# Side-chain recognition between a nanobody and Rothia acetone carboxylase

The target was acetone carboxylase from Rothia, possibly a single domain of it: MGSLAGSSSPSLDICSRKGCHNEATYQILWNNPKVHTPERRKIWLACHEHVQWLENYLRERELWKQTLPFPQKS

The starting binder was a nanobody (VHH): EVQLVESGGRLVRTGGSLRLSCAASGFTSSIDDMGWFRQAPGKEREVVAAIRVGGGSTWHADFVKGRFTISRDNAKNTVYLQMNSLKPEDTAVYYCAADDNGRAPDYVVYWGQGTQVTVSS

Computed backbone of the complex, before any changes:
Amino acid sequence: MGSLAGSSSPSLDICSRKGCHNEATYQILWNNPKVHTPERRKIWLACHEHVQWLENYLRERELWKQTLPFPQKS
Amino acid sequence: EVQLVESGGRLVRTGGSLRLSCAASGFTSSIDDMGWFRQAPGKEREVVAAIRVGGGSTWHADFVKGRFTISRDNAKNTVYLQMNSLKPEDTAVYYCAADDNGRAPDYVVYWGQGTQVTVSS
Repeated sequence: MGSLAGSSSPSLDICSRKGCHNEATYQILWNNPKVHTPERRKIWLACHEHVQWLENYLRERELWKQTLPFPQKS
Repeated sequence: EVQLVESGGRLVRTGGSLRLSCAASGFTSSIDDMGWFRQAPGKEREVVAAIRVGGGSTWHADFVKGRFTISRDNAKNTVYLQMNSLKPEDTAVYYCAADDNGRAPDYVVYWGQGTQVTVSS
């Protein structure tokens, strides 16, 4: 019953902050209720340095849902 | 940078069928999700159906389940909403929306101007 982690770029799994090229160690799941169904989860990968910045960006806009380790064990 | 143009809305009788189209143009390679929304007078806008561009997954609201179907053509820049068994309650302006796969802070949402669907009894 593994759920599939939502990595869309496994060979270039880097942080989602513009300009950052650090290797990602977190995945941040989020949803924009203005354009997404309630079940949709978008994923931003985040490095250790920027995970809080990306979480804060999403929380301030009420988009954040969950932060998990990346890669997730299968 | 991305433009969405809806078409196909018109007056139809109860029980009839209608197909809406949403054509995307511009820098469409960044589009991640597309969907159909509707807004009737005096009501809040509500999601009708959505499709993920990359994976092809679809979702339909319970109030249209079995009657409406979202689809995407082979070019992957146009989505459709096939509406069957139309009811007066389906009368609304139907909007197409898309979001991109942008990185923070470059994430963007695009909206069309809407197309009117009117269902007569």

Residues are numbered sequentially along each chain, not by an antibody scheme. All structures, and the effect of every change, were computed rather than measured.

The binder's CDR3 lay against a target loop running from Cys15 to Cys20 and an aromatic surface formed by Trp30, Trp44, Trp53 and Tyr57. Aspartates from CDR1 and CDR3 faced the target's His36, Arg40 and Lys42, while framework residues covered target Val35 and CDR2 reached target Thr37 and Glu39. Each variant was made from the incumbent, the best design so far, and its changes were kept only if it was predicted to bind better.

## Arg52Ile and Asn101Asp

Arg52Ile with Asn101Asp left predicted affinity about where it was. In CDR2, Ile52 still touched target Arg40 but no longer placed a positive charge beside it. In CDR3, Asp101 gained a salt bridge to target Lys42. Losses elsewhere, including a backbone hydrogen bond from binder Asp100 to that lysine, may have offset the better charge match.

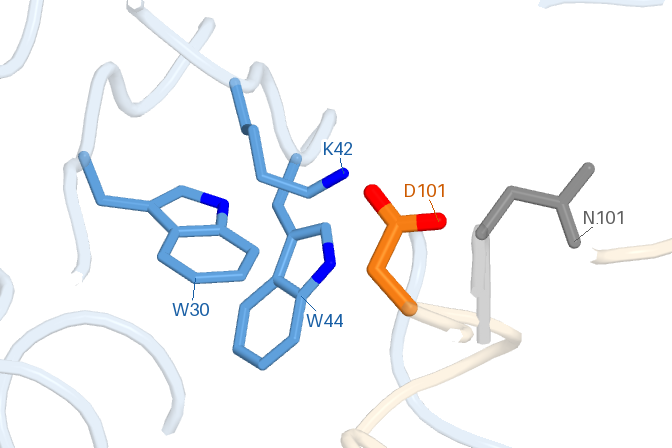
Asn101Asp beside target Trp30, Lys42 and Trp44, with the old side chain gray, the new one orange and target residues blue. Dashes in these pictures mark polar contacts in a single prediction; the text goes by what most predictions agree on, which may be fewer bonds.

## Gly102Ile and Pro105Asn

Against the incumbent, Gly102Ile with Pro105Asn was predicted to make a poorer binder. In CDR3, Gly102 had formed a backbone hydrogen bond to target Trp44, and Pro105 had rested on target Lys18 and Tyr57. The variant could not be placed reliably. Replacing a glycine and a proline together may have altered the loop's preferred shape.

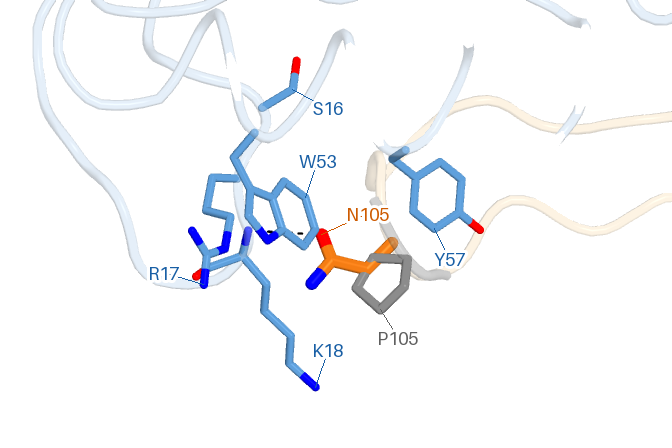
Pro105Asn with target Ser16, Arg17, Lys18, Trp53 and Tyr57.

## Asp99Tyr and Arg103Ser

With Asp99Tyr and Arg103Ser in CDR3, the binder was expected to underperform the incumbent. Asp99 had paired with target Lys42 and hydrogen-bonded to His36, while Arg103 had bonded to the target backbone at Cys15, Arg17 and Cys20. No dependable complex emerged, and the loss of either polar anchor could have been responsible.

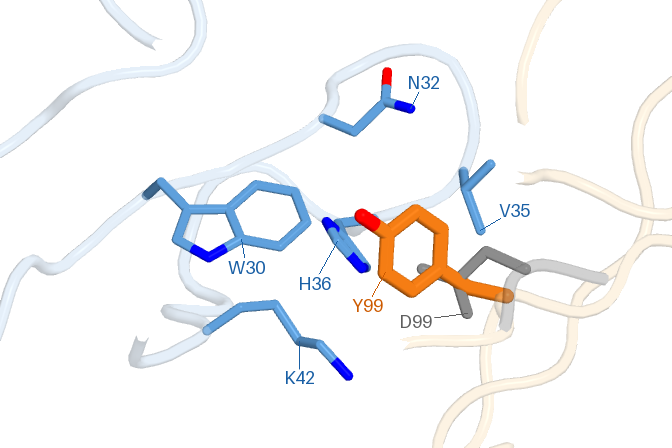
Asp99Tyr with target Trp30, Asn32, Val35, His36 and Lys42.

## Asp33Tyr and Arg103Asn

Asp33Tyr with Arg103Asn weakened predicted affinity. Asp33, in CDR1, had formed salt bridges with target Arg40 and Lys42, which a neutral tyrosine cannot do. Asparagine was probably too short to reproduce the bonds from Arg103 to the target backbone, though the binding geometry was too uncertain to show this.

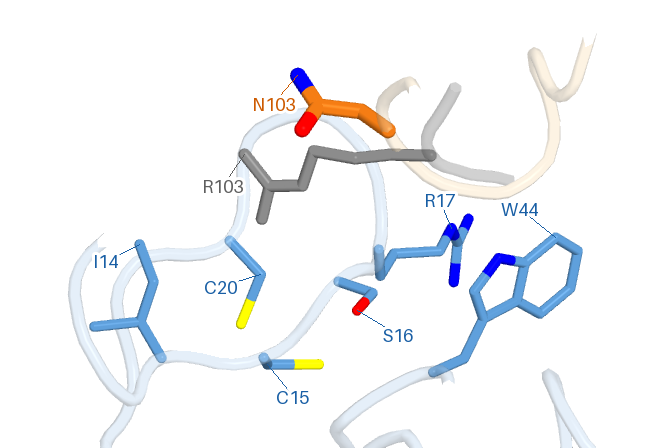
Arg103Asn with target Ile14, Cys15, Ser16, Arg17, Cys20 and Trp44.

## Gly102Glu

Compared with the incumbent, Gly102Glu was predicted to leave binding essentially unchanged. The backbone hydrogen bond to target Trp44 disappeared, and the glutamate only grazed that residue. This suggested that neither the bond nor glycine's flexibility was essential.

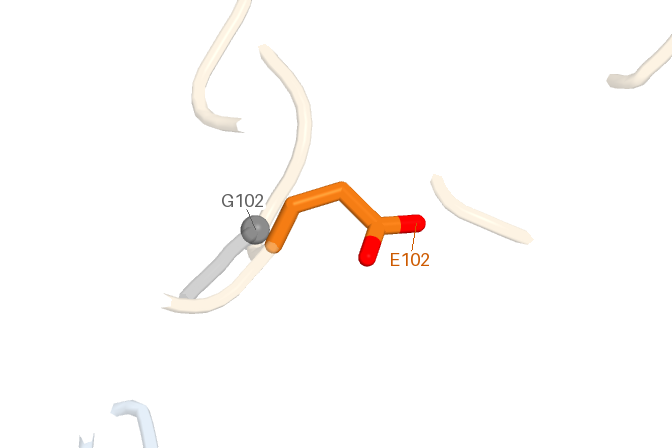
Gly102Glu, with no target residue near enough to be drawn.

## Asp33Glu and Asp99Gly

A binder carrying Asp33Glu and Asp99Gly was expected to fall short of the incumbent. Both aspartates had engaged target Lys42. Glutamate kept one charge on a longer arm, whereas glycine removed the other entirely. A disrupted charge network was a plausible cause, but there was no trustworthy model to confirm it.

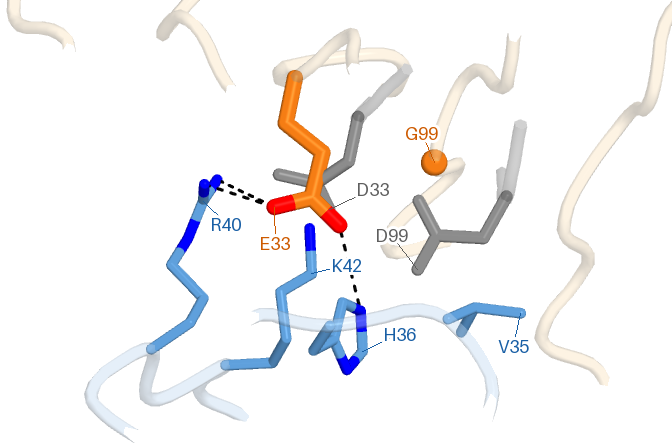
Asp33Glu and Asp99Gly with target Val35, His36, Arg40 and Lys42.

## Ala104Pro

Ala104Pro improved predicted affinity, and this variant replaced the starting design as incumbent. The CDR3 alanine had touched target Trp44 and Trp53. Proline kept those contacts and added packing against target Ser16 and Leu54. Its backbone remained bonded to target Lys18 but no longer to Ser16, which instead gained a bond from binder Arg103. The ring probably filled this largely hydrophobic recess more fully, and may also have stiffened the loop.

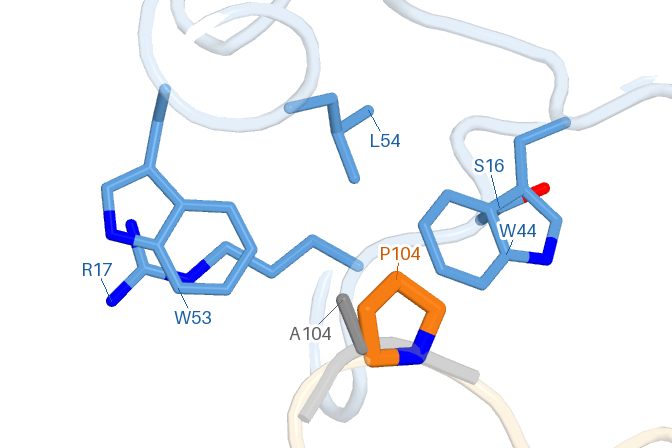
Ala104Pro with target Ser16, Arg17, Trp44, Trp53 and Leu54.

## Met34Leu and Ala98Ser

Against the new incumbent, Met34Leu in CDR1 with Ala98Ser in CDR3 was predicted to give a comparable binder. Both positions made only glancing contact with target Val35 before and after, so these modest changes probably had little to act on. Neither was kept.

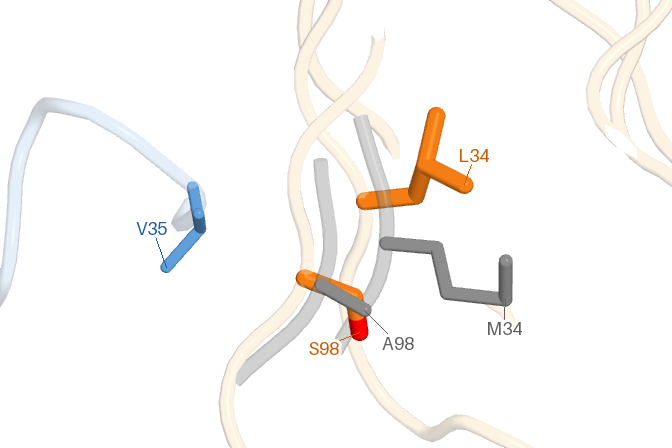
Met34Leu and Ala98Ser with target Val35.

## Asp33Arg

With Asp33Arg included, the binder was expected to fall far behind the incumbent. There, Asp33 had hydrogen-bonded to target His36 and formed a salt bridge with Arg40. The variant had no reliable binding mode. Reversing the charge probably turned attraction to this basic patch into repulsion.

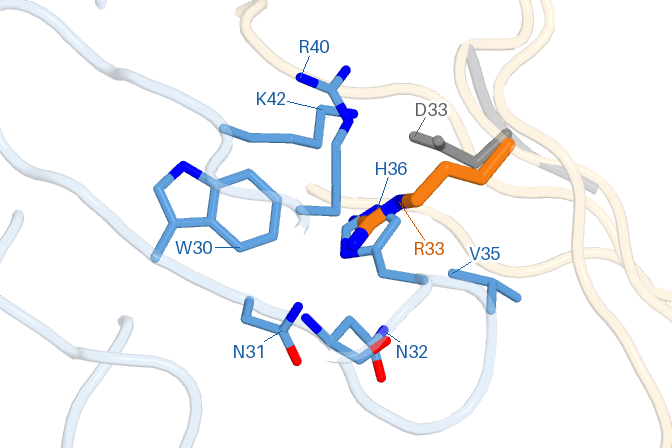
Asp33Arg laid onto the earlier design's pose, near target His36, Arg40 and Lys42.

## Asp33Lys

Asp33Lys sharply weakened predicted affinity. Lysine could not replace the aspartate's salt bridge to target Arg40, and the complex was again uncertain. Similar results from two differently shaped cations pointed to charge as the cause, although both are also much longer than aspartate.

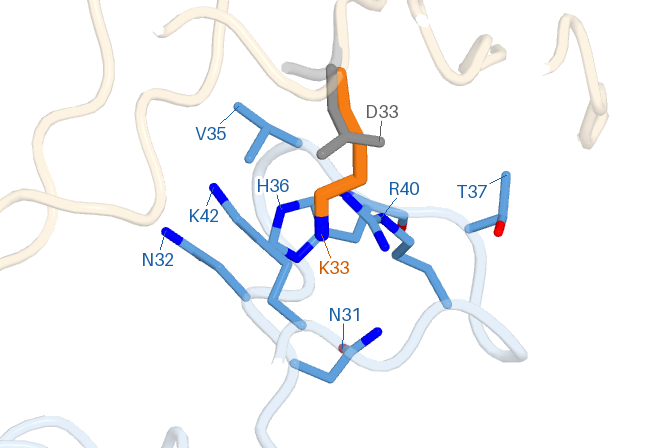
Asp33Lys laid onto the earlier design's pose, near target His36, Thr37, Arg40 and Lys42.

## Arg52Gln and Val109Tyr

Against the incumbent, Arg52Gln with Val109Tyr was predicted to make a far better binder, and both changes were carried forward with Pro104. Gln52 stayed against target Arg40 without opposing its charge. In CDR3, Val109 had only brushed target Asn32 and Val35, whereas tyrosine lay against Lys34 and Val35, whose aliphatic carbons suit an aromatic ring. Binder Trp111 also gained a hydrogen bond to the backbone of target Lys34. Charge relief and fuller packing could both have contributed, though removing Arg52 had brought no net gain in the earlier isoleucine variant.

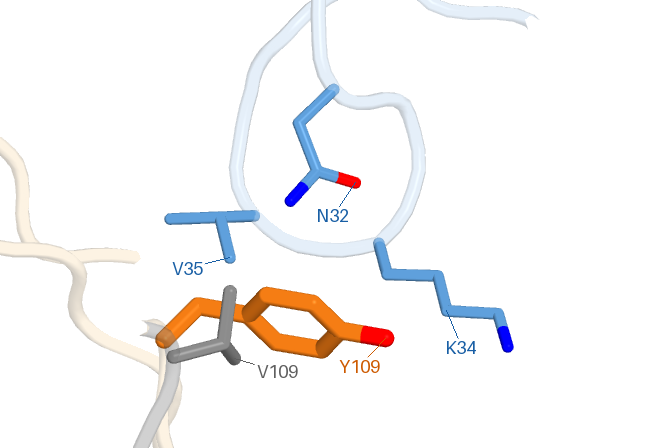
Val109Tyr with target Asn32, Lys34 and Val35.

## Pro104Ala and Tyr109Val

With the reversions Pro104Ala and Tyr109Val, the binder was expected to trail the incumbent by a wide margin. Position 104 lost its packing against target Ser16 and Leu54, and position 109 withdrew from target Lys34. Gln52 remained, so it was apparently unable to sustain the improvement alone.

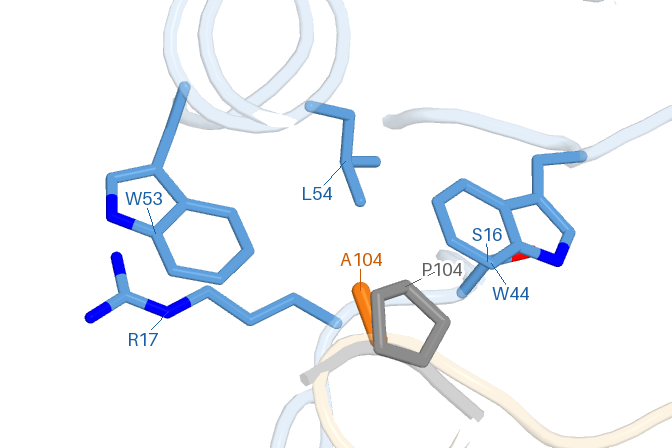
Pro104Ala with target Ser16, Arg17, Trp44, Trp53 and Leu54.

## Asp32Ser and Trp59Lys

Asp32Ser with Trp59Lys improved predicted affinity, and the variant became the incumbent. In CDR1, Ser32 offered a hydrogen bond to target Lys42 in place of salt bridges to Arg40 and Lys42. In CDR2, Lys59 kept the tryptophan's contact with target Thr37 and also reached Glu39, where its positive charge may have helped, although no salt bridge was modelled. Binder Gln52 gained a hydrogen bond to target Arg40. Neither change could be credited separately.

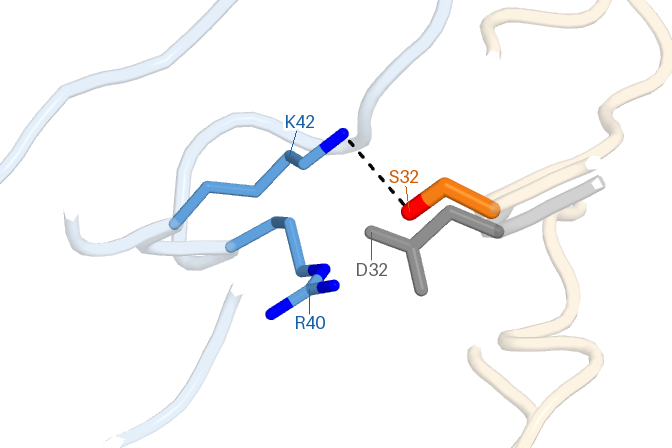
Asp32Ser with target Arg40 and Lys42.

## Gln52Ile and Pro104Ala

Relative to the incumbent, Gln52Ile with Pro104Ala was predicted to yield a poorer binder. Isoleucine still touched target Arg40 but could not hydrogen-bond to it. Alanine picked up target Tyr57 while giving up packing against Ser16 and Leu54. The result agreed with the earlier preference for proline, though the lost bond to Arg40 may also have mattered.

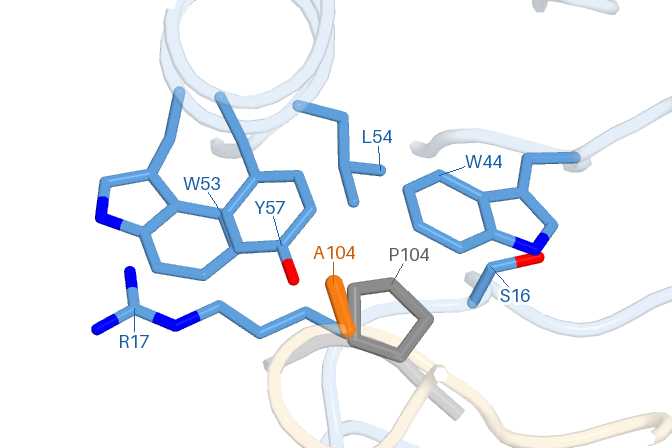
Pro104Ala with target Ser16, Arg17, Trp44, Trp53, Leu54 and Tyr57.

## Ala97Val and Arg103Trp

Carrying Ala97Val and Arg103Trp in CDR3, the design was expected to bind far less well than the incumbent. Ala97 had sat against target Val35, and Arg103 had bonded to the target backbone at Cys15, Ser16, Arg17 and Cys20. Tryptophan lacks arginine's array of hydrogen-bond donors, and valine may have crowded its site. Both explanations remained tentative, as the variant found no convincing placement.

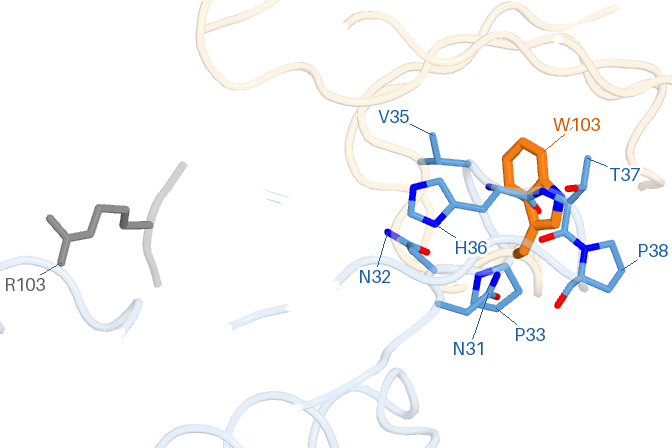
Arg103Trp laid onto the earlier design's pose, with target Asn31 to Pro33 and Val35 to Pro38.

## Asp33Arg and Gln52Val

Asp33Arg with Gln52Val greatly reduced predicted affinity. The changes removed the side chains that had given target Arg40 a salt bridge and a hydrogen bond, and the complex was poorly defined. Asp33Arg had been very damaging alone, so little could be learned about valine.

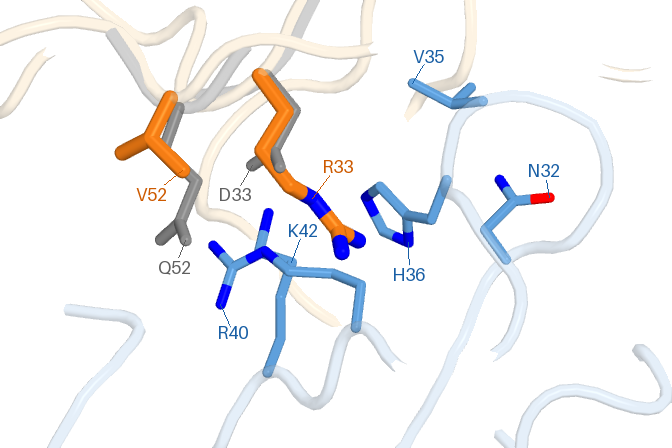
Asp33Arg and Gln52Val laid onto the earlier design's pose, near target His36, Arg40 and Lys42.

## Pro105Met and Tyr109Asp

Against the incumbent, Pro105Met with Tyr109Asp was predicted to make a much poorer binder. Methionine preserved the proline's contact with target Trp53. Aspartate hydrogen-bonded to target Asn32 but abandoned the packing on Lys34 and Val35. Binder Arg103 and Pro104 also lost bonds to the target backbone, so a loosened CDR3 may have compounded the loss of the aromatic ring.

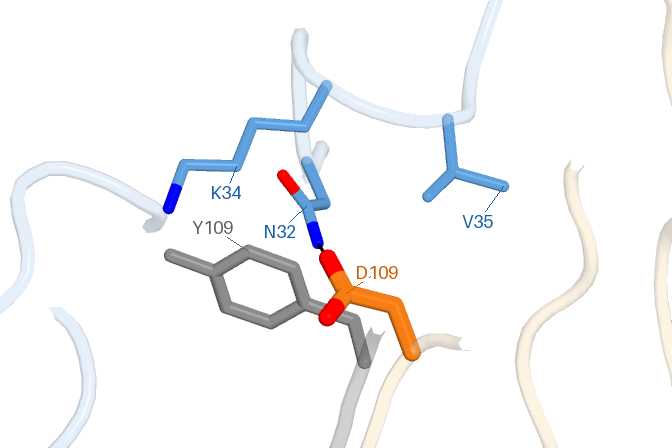
Tyr109Asp with target Asn32, Lys34 and Val35.

## Lys59His and Gly102Ile

With Lys59His and Gly102Ile included, the binder was expected to underperform the incumbent. Histidine kept the contacts with target Thr37 and Glu39 and added a hydrogen bond to the latter, while position 102 still scarcely reached target Trp44. These local contacts did not explain the decline. Elsewhere, binder Gln52 lost its bond to target Arg40, and binder Asp106 its packing against target Lys18, which may have contributed.

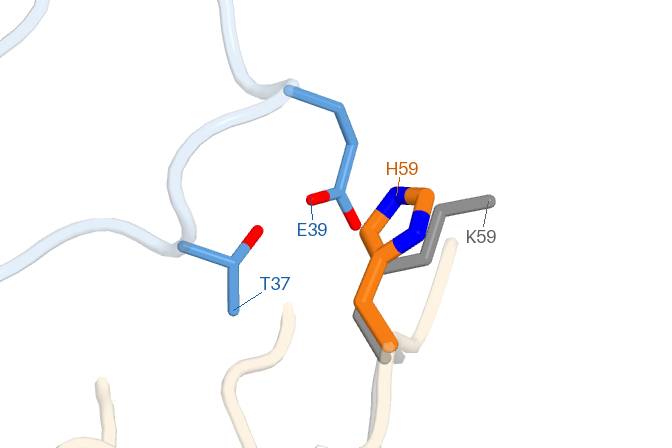
Lys59His with target Thr37 and Glu39.

## What this target asks of a binder

The best design combined Asp32Ser, Arg52Gln, Trp59Lys, Ala104Pro and Val109Tyr, and was predicted to bind far better than the starting nanobody, through a confidently modelled interface.

Its sequence was: EVQLVESGGRLVRTGGSLRLSCAASGFTSSISDMGWFRQAPGKEREVVAAIQVGGGSTKHADFVKGRFTISRDNAKNTVYLQMNSLKPEDTAVYYCAADDNGRPPDYVYYWGQGTQVTVSS

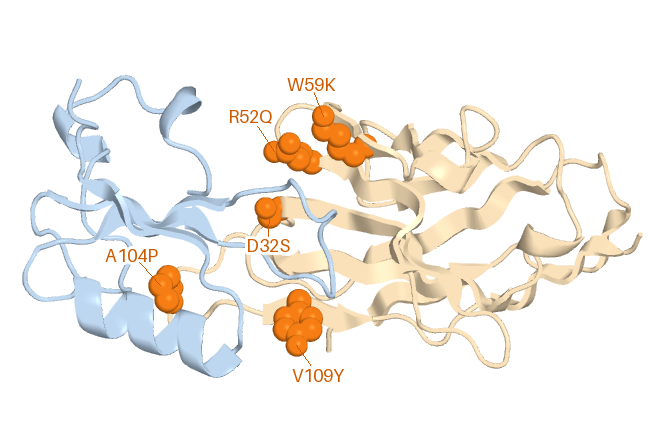
The final complex, with the target pale blue, the binder pale orange and side chains that differ from the start as orange spheres.

The predictions favored a CDR3 that combined polar anchoring with close packing: arginine at 103 to bond to the backbone of the target's Cys15 to Cys20 loop, and proline at 104 to fit against target Trp44, Trp53 and Leu54. At the target's His36, Arg40 and Lys42, they favored aspartates at binder positions 33 and 99. The clearest evidence concerned Asp33 and Pro104, whose effects were isolated by single changes.

The other gains came in pairs. An aromatic Tyr109 over target Lys34 and Val35 was favored together with a neutral, polar Gln52 beside target Arg40. A small, polar Ser32 near target Lys42 was favored together with Lys59 near target Glu39.

Above all, the predictions argued against a positive charge at binder position 33. Every variant that replaced binder Asp99, Arg103, Pro105 or Tyr109 also fared worse, though always alongside another change. New salt bridges or hydrogen bonds did not ensure better predicted binding when established contacts were lost at the same time.